User: A binder for this site on the ferric uptake regulation protein from Clostridium has to cover hydrophobic side chains on a helix and nearby loops while accommodating the polar groups among them. How does the starting minibinder do that?

Target: MSKELEFYKHIFNSNNIRLTTRRIIILKIFLNHKDNHLTVNEIYCLAKETYPSISLATVYRTIKTLLKLDLLDHLSLEDGGNRYKLFVNKNINLKAYNKHHSHLICLNCKKIIDCHYNFIDTIKTEINKNCLFKITGFEMKFYGYCEKCYIKKVK

Starting binder: SLKEEIISRLEELAELLKNANEEQKAIILKVMKFLFEIMKKNEFNDEEIFEIVLKFGDVAMSYRKSKDPELRQQARDLMGVLPQVLQ

Predicted starting complex, target first:
Amino acid sequence: MSKELEFYKHIFNSNNIRLTTRRIIILKIFLNHKDNHLTVNEIYCLAKETYPSISLATVYRTIKTLLKLDLLDHLSLEDGGNRYKLFVNKNINLKAYNKHHSHLICLNCKKIIDCHYNFIDTIKTEINKNCLFKITGFEMKFYGYCEKCYIKKVK
Amino acid sequence: SLKEEIISRLEELAELLKNANEEQKAIILKVMKFLFEIMKKNEFNDEEIFEIVLKFGDVAMSYRKSKDPELRQQARDLMGVLPQVLQ
Repeated sequence: MSKELEFYKHIFNSNNIRLTTRRIIILKIFLNHKDNHLTVNEIYCLAKETYPSISLATVYRTIKTLLKLDLLDHLSLEDGGNRYKLFVNKNINLKAYNKHHSHLICLNCKKIIDCHYNFIDTIKTEINKNCLFKITGFEMKFYGYCEKCYIKKVK
Repeated sequence: SLKEEIISRLEELAELLKNANEEQKAIILKVMKFLFEIMKKNEFNDEEIFEIVLKFGDVAMSYRKSKDPELRQQARDLMGVLPQVLQ
């Protein structure tokens, strides 16, 4: 935690971005919830526990700064909700080093599962062949039901 | 030692960036990411590694607005592994 916080503080300083107490609190929230995509309101509620006078506008502006620095993974759900977490690489073995991430979103319980797939190279090859387009990045979202929720729904 | 070899390789790669074209820069950043994944796996996280991680955070951030989408993506991916070394 402490060395990770110092890393992000270093990045802010190197990019001439002022580190206020409120911005540090919000950054700590992201560091404490690395596995969860959080909404602006969730971040706001957590930040108020530490700094009761924090405004929603401050939370929003901090998120925009982190987005400008490309430090957040942003997920927009079908219900219009925007969610954020710190962008980190998942633990992958060396053989899977170049795989891309996808999100599986359960429509019932709203669980978000990060997954990796080998078929991406096939998709890239077909698009390059058919469209003469070099893919340098992508994001995939799949909507459905997790195993527990699917069993409930089929019943 | 493996730690010293990785640091030496990272420094060589940083030097190669100075004269690299955009495609070469993207490949170099990808190799840097791989080397930091090895550091993470071996739990190399002492003070020397901390300073290396900070230095290469600055390197990665310098390409975040590159006009080359592949280089931007590789810079982002490198930024994604660096704090994990410090966990």

Advisor: Its third and fourth helices gather V53, L54, M79, L82, P83 and L86 around target F7, while binder D58 and R64 hydrogen-bond to polar residues further along that target helix. All structures and binding effects here are computed, not measured.

User: What happens with K33E, F34I and V53I in the binder?

Advisor: Computed binding drops sharply. Originally K33 lies against target Y97 and V53 against target F7, while F34 has no lasting contact. The mutant cannot be placed reliably, so contacts cannot explain the loss.

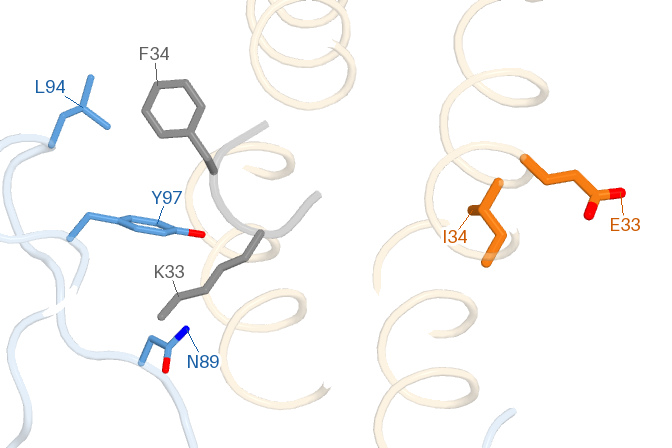
K33E and F34I overlaid on the earlier pose, with old side chains gray, new ones orange and target N89, L94 and Y97 blue. Here and below, any dashes link polar atoms that lie close in one sampled model; the text goes by what most predictions agree on, which may be fewer bonds.

User: And E37D, V53W and Q87H?

Advisor: This mutant is predicted to bind far worse, with no dependable pose. Tryptophan may be too large where V53 meets target F7, but Q87's hydrogen bond to target E4 could also be at stake.

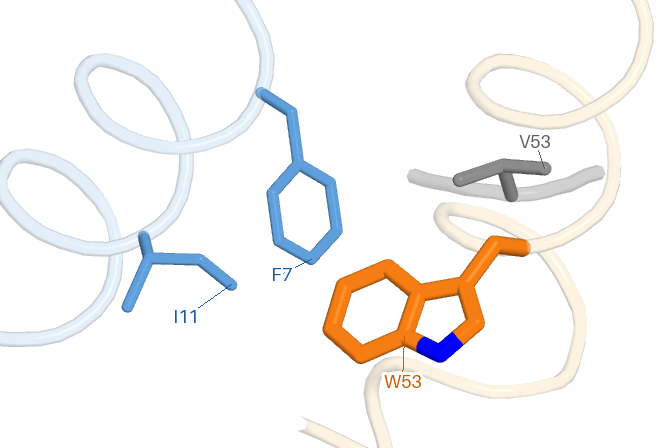
V53W overlaid on the earlier pose, with target F7 and I11.

User: What about G57A, Q73E and Q84L?

Advisor: Computed binding goes up, making this the current lead. A57 adds a methyl against target F7, and E73 forms a salt bridge with target K99. L84 gives up a hydrogen bond to the target's N89 backbone but rests against target V88 and K90. Together these apparently outweigh losses that include binder R76's salt bridge to target D70.

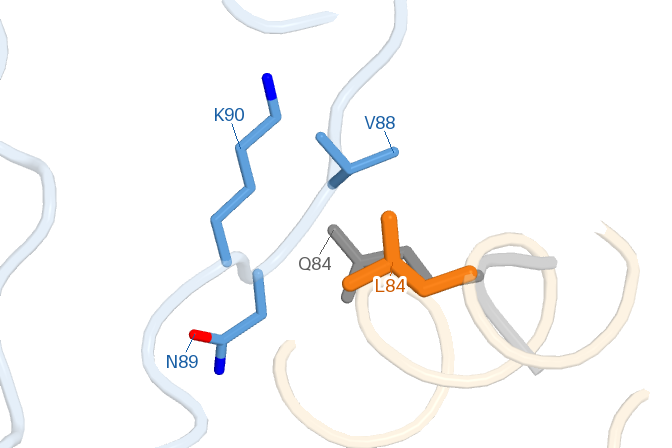
Q84L with target V88, N89 and K90.

User: From that lead, what do R76F, P83V and L84Q do?

Advisor: They lower computed binding. F76 keeps contact with target F87 but cannot supply arginine's hydrogen bond to the target's L72 backbone. V83 still meets target F7, while Q84 leaves target V88. The whole binder shifts, which obscures each mutation's share.

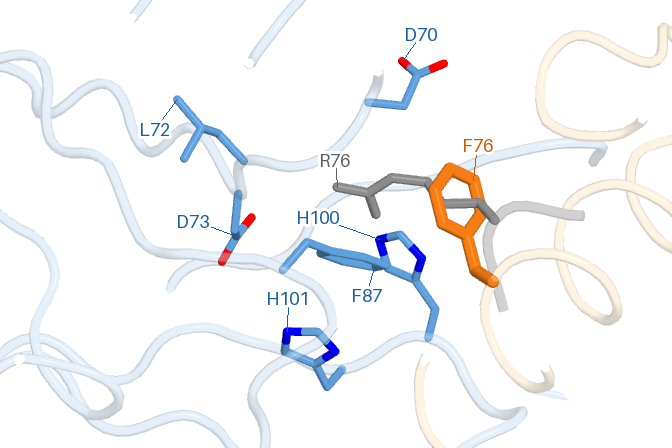
R76F with target D70, L72, F87 and their neighbors.

User: How about K40Q, P69A and L84N?

Advisor: Predicted binding is much worse. The polar N84 loses leucine's contacts with target V88 and K90. Although A69 makes a backbone hydrogen bond with target T136, the binder moves and its D58 loses the bond to target S14.

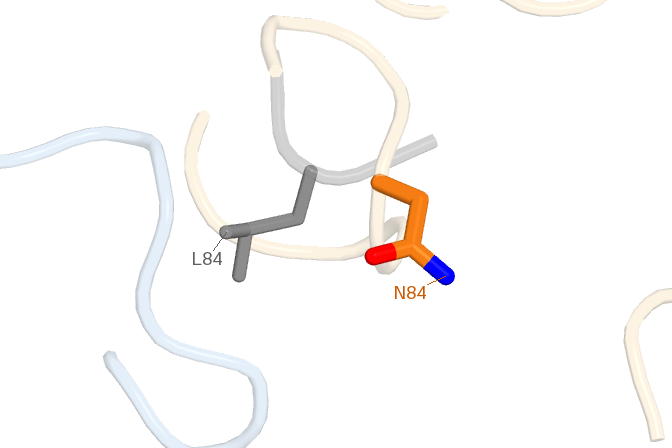
L84N, with the old binder overlaid on the new pose.

User: What comes of E37S, K40V and D77N?

Advisor: This mutant is predicted to bind better and becomes the current lead. S37 and V40 settle against target I92, which their longer, charged predecessors only grazed, and N77 makes a backbone hydrogen bond to target N89. Binder K41 also reaches target I92, and binder K33 bonds to the target's N91 backbone. Smaller, neutral side chains plausibly let this loop approach the second helix.

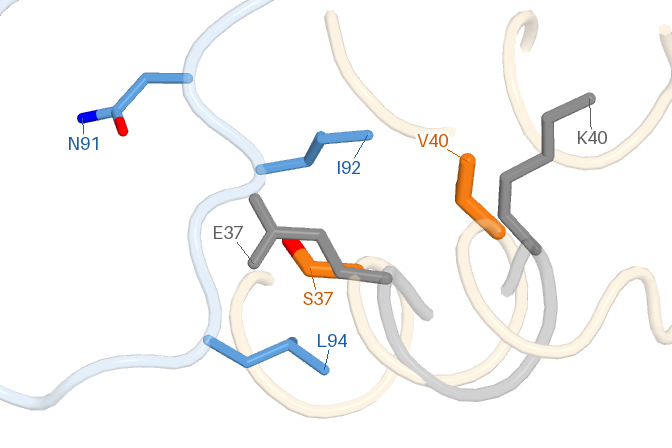
E37S and K40V with target N91, I92 and L94.

User: Building on that, what about F34S, F56G and S66A?

Advisor: Computed binding falls steeply. S34 gives up phenylalanine's contact with target L94, and binder K33 and K41 let go of the same loop. Neither F56 nor S66 has a stable target contact, but glycine at 56 may destabilize the third helix.

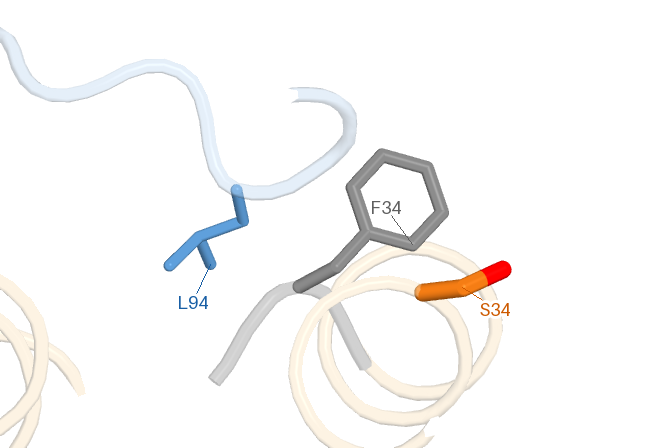
F34S with target L94.

User: And F34S with A14G and Q24E?

Advisor: Computed binding goes down. S34 only brushes target L94, and the other two positions make no consistent contact. Both F34S mutants suggest that hydrophobic bulk helps here, while the difference between their losses probably reflects the accompanying mutations.

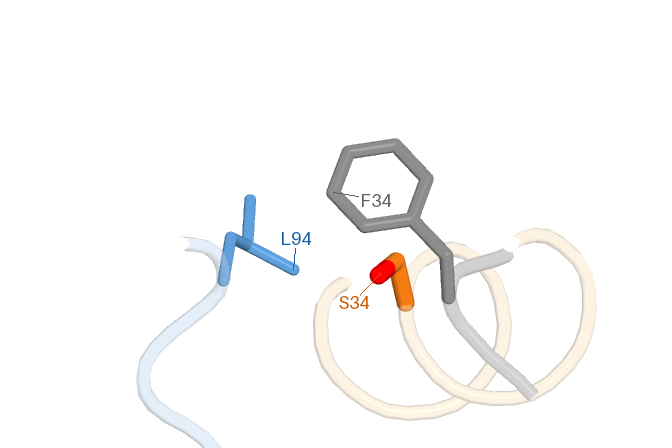
F34S beside target L94.

User: What do S37P, M61Q and M79Y give?

Advisor: The mutant is predicted to bind much worse, and its placement is uncertain. In the current lead, M61 covers target I11 and L69, and M79 covers target F7 and I11. Polar glutamine or rigid tyrosine may fit poorly there, and proline may distort the helix facing target I92.

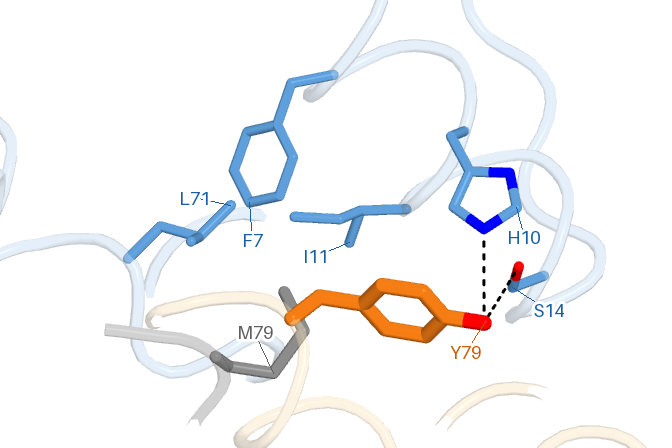
M79Y with target F7, H10, I11, S14 and L71.

User: How do F50Y, D58F and R64F fare?

Advisor: Computed binding goes far down. Y50 gains hydrogen bonds to the target backbone, but F58 loses those to target H10 and S14, and F64 loses the one to target N15. Both phenylalanines find contacts, yet these apparently cannot replace polar pairing.

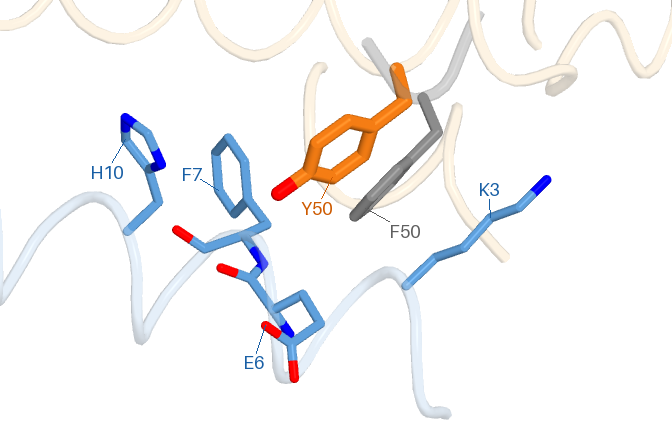
F50Y with target K3, E6, F7 and H10.

User: What about K33L, L54S and P83M?

Advisor: The prediction is for far worse binding. L33 cannot keep lysine's hydrogen bond to the target's N91 backbone, and the short S54 retains target H10 but loses target F7. M83 adds contact with target Y8, evidently without compensating.

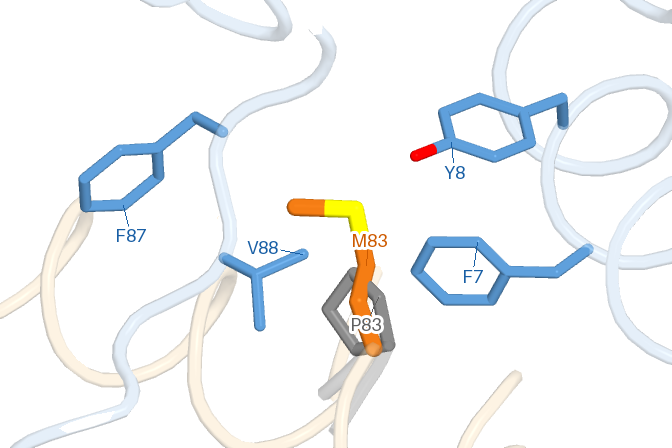
P83M with target F7, Y8, F87 and V88.

User: And E73T, L82V and L86G?

Advisor: There is a large fall in computed binding. V82 still touches target F7, and E73 has little contact to lose in the current lead. G86 abandons leucine's contacts with target E4 and F7, making it the likeliest cause, though it is not tested alone.

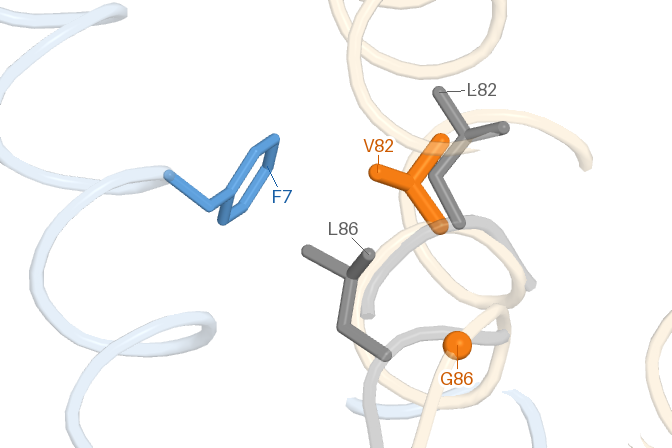
L86G and L82V with target F7, the old binder overlaid on the new pose.

User: What happens with M39F, V40K and N77S?

Advisor: They are predicted to bind worse as a combination. S77 hydrogen-bonds to target N89, and F39 makes no lasting contact. With lysine back at 40, binder positions 37, 40 and 41 all lose target I92, which supports a compact hydrophobic residue there.

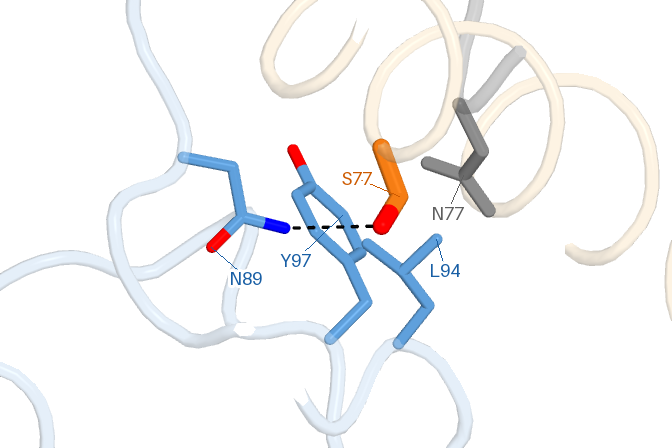
N77S with target N89, L94 and Y97.

User: How about M79I, P83L and L84H?

Advisor: Computed binding goes down heavily. I79 keeps target F7 but loses target I11, perhaps for lack of methionine's reach. L83 adds target Y8, and H84 exchanges target V88 for hydrogen bonds to target N91 and Y97. Meanwhile binder K33, F34 and K41 lose their loop contacts.

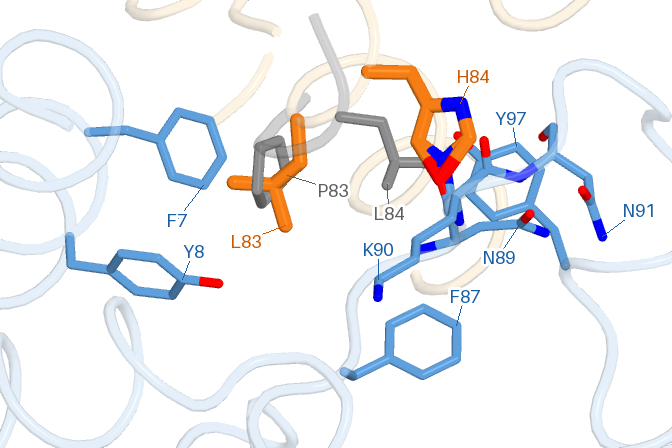
L84H and P83L with target residues including F7, Y8, N91 and Y97.

User: What do S37E, Q74E and L84Q do?

Advisor: They make predicted binding much worse. E37 loses serine's contact with target I92, as does binder K41, while position 74 stays uninvolved. Q84 retains target V88 and bonds to the target's N89 backbone, so the contacts point more toward the returning glutamate, without isolating it.

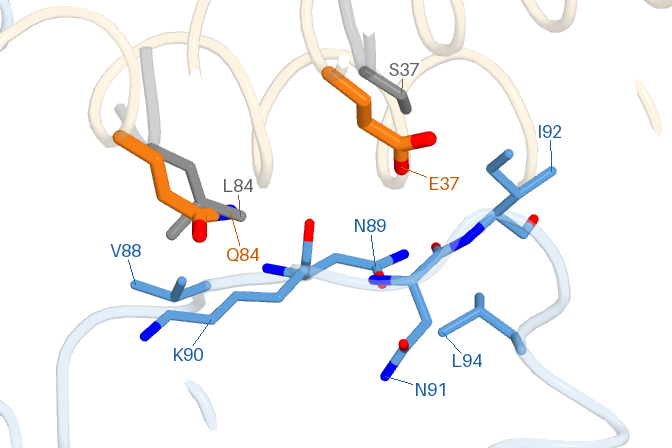
L84Q and S37E with target residues including V88, N89 and I92.

User: And V31E, K33A and K41Q?

Advisor: Computed binding declines. A33 loses the hydrogen bond to the target's N91 backbone, and Q41 leaves target I92, suggesting that the lysines help hold this loop. Position 31 has no stable target contact, so any effect there is probably indirect.

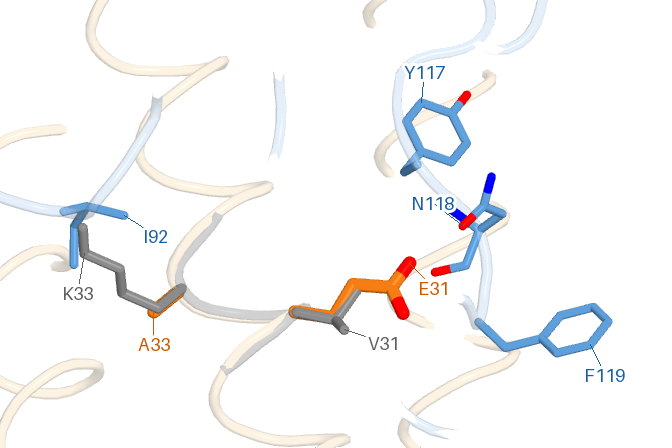
K33A and V31E with target I92, Y117, N118 and F119, the old binder overlaid on the new pose.

User: What if V31E and K33A come with L84Q?

Advisor: That mutant is also predicted to bind worse. A33 now rests on target I92 and Q84 bonds to the target's N89 backbone. However, the bond to target N91 is again missing, and binder F34 and K41 lose target L94 and I92, respectively.

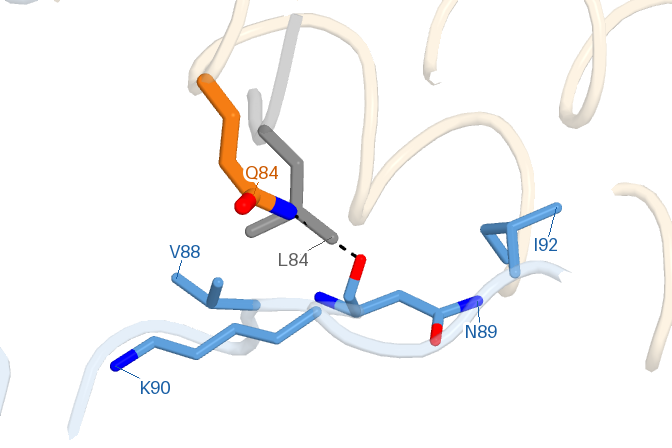
L84Q with target V88, N89, K90 and I92.

User: What about R76I, M79H and L86R?

Advisor: Computed binding drops greatly, and no reliable pose emerges. Isoleucine cannot make R76's hydrogen bond to the target's L72 backbone, while histidine and arginine replace hydrophobic side chains that cover target F7. Any of these could contribute.

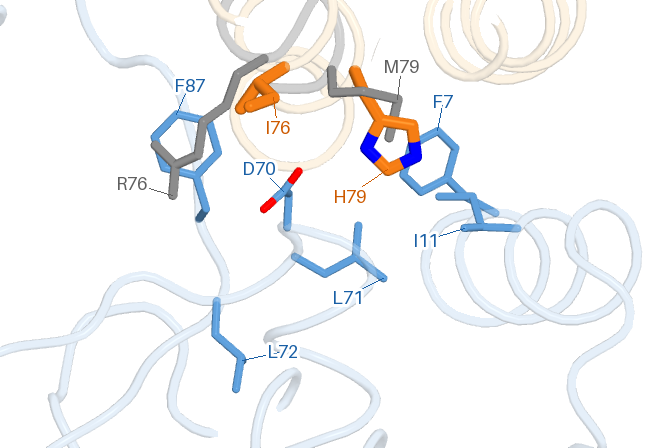
R76I and M79H overlaid on the earlier pose, with target residues including F7, I11, L72 and F87.

User: Which design is best overall?

Advisor: The current lead, carrying G57A, Q73E and Q84L along with E37S, K40V and D77N. It is predicted to bind far better than the start, with a confidently modelled interface.

Final binder: SLKEEIISRLEELAELLKNANEEQKAIILKVMKFLFSIMVKNEFNDEEIFEIVLKFADVAMSYRKSKDPELREQARNLMGVLPLVLQ

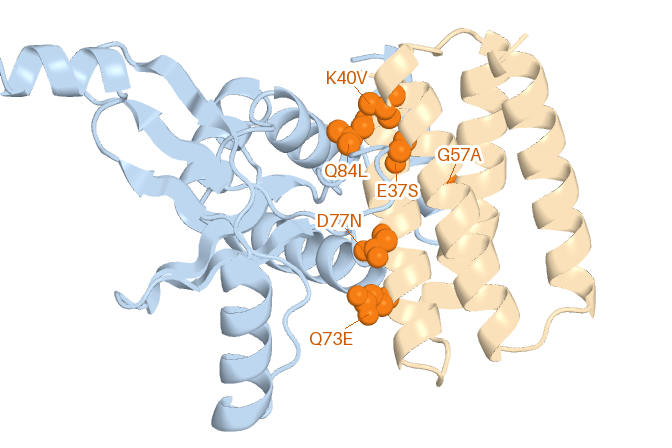
The final complex, with the target pale blue, the binder pale orange and side chains that differ from the start as orange spheres.

User: What does this target want from a binder?

Advisor: The predictions favor hydrophobic cover for target F7 and I11, supplied by binder V53, L54, A57, M61, M79, L82, P83 and L86. Beside that patch they favor hydrogen-bonding side chains: binder D58 for target H10 and S14, binder R64 for target N15, and binder R76 for the target's L72 backbone.

Along the target loop from V88 to L94, they favor leucine at binder position 84, compact neutral residues at 37 and 40, phenylalanine at 34 and lysines at 33 and 41. Binder N77 and G80 add backbone hydrogen bonds to target N89.

They disfavor shrinking or polarizing the hydrophobic cover, replacing the hydrogen-bonding residues with phenylalanine, returning long charged side chains to 37 and 40, and introducing glycine or proline into helices. Because every mutant combines mutations, each preference for a single position remains an inference.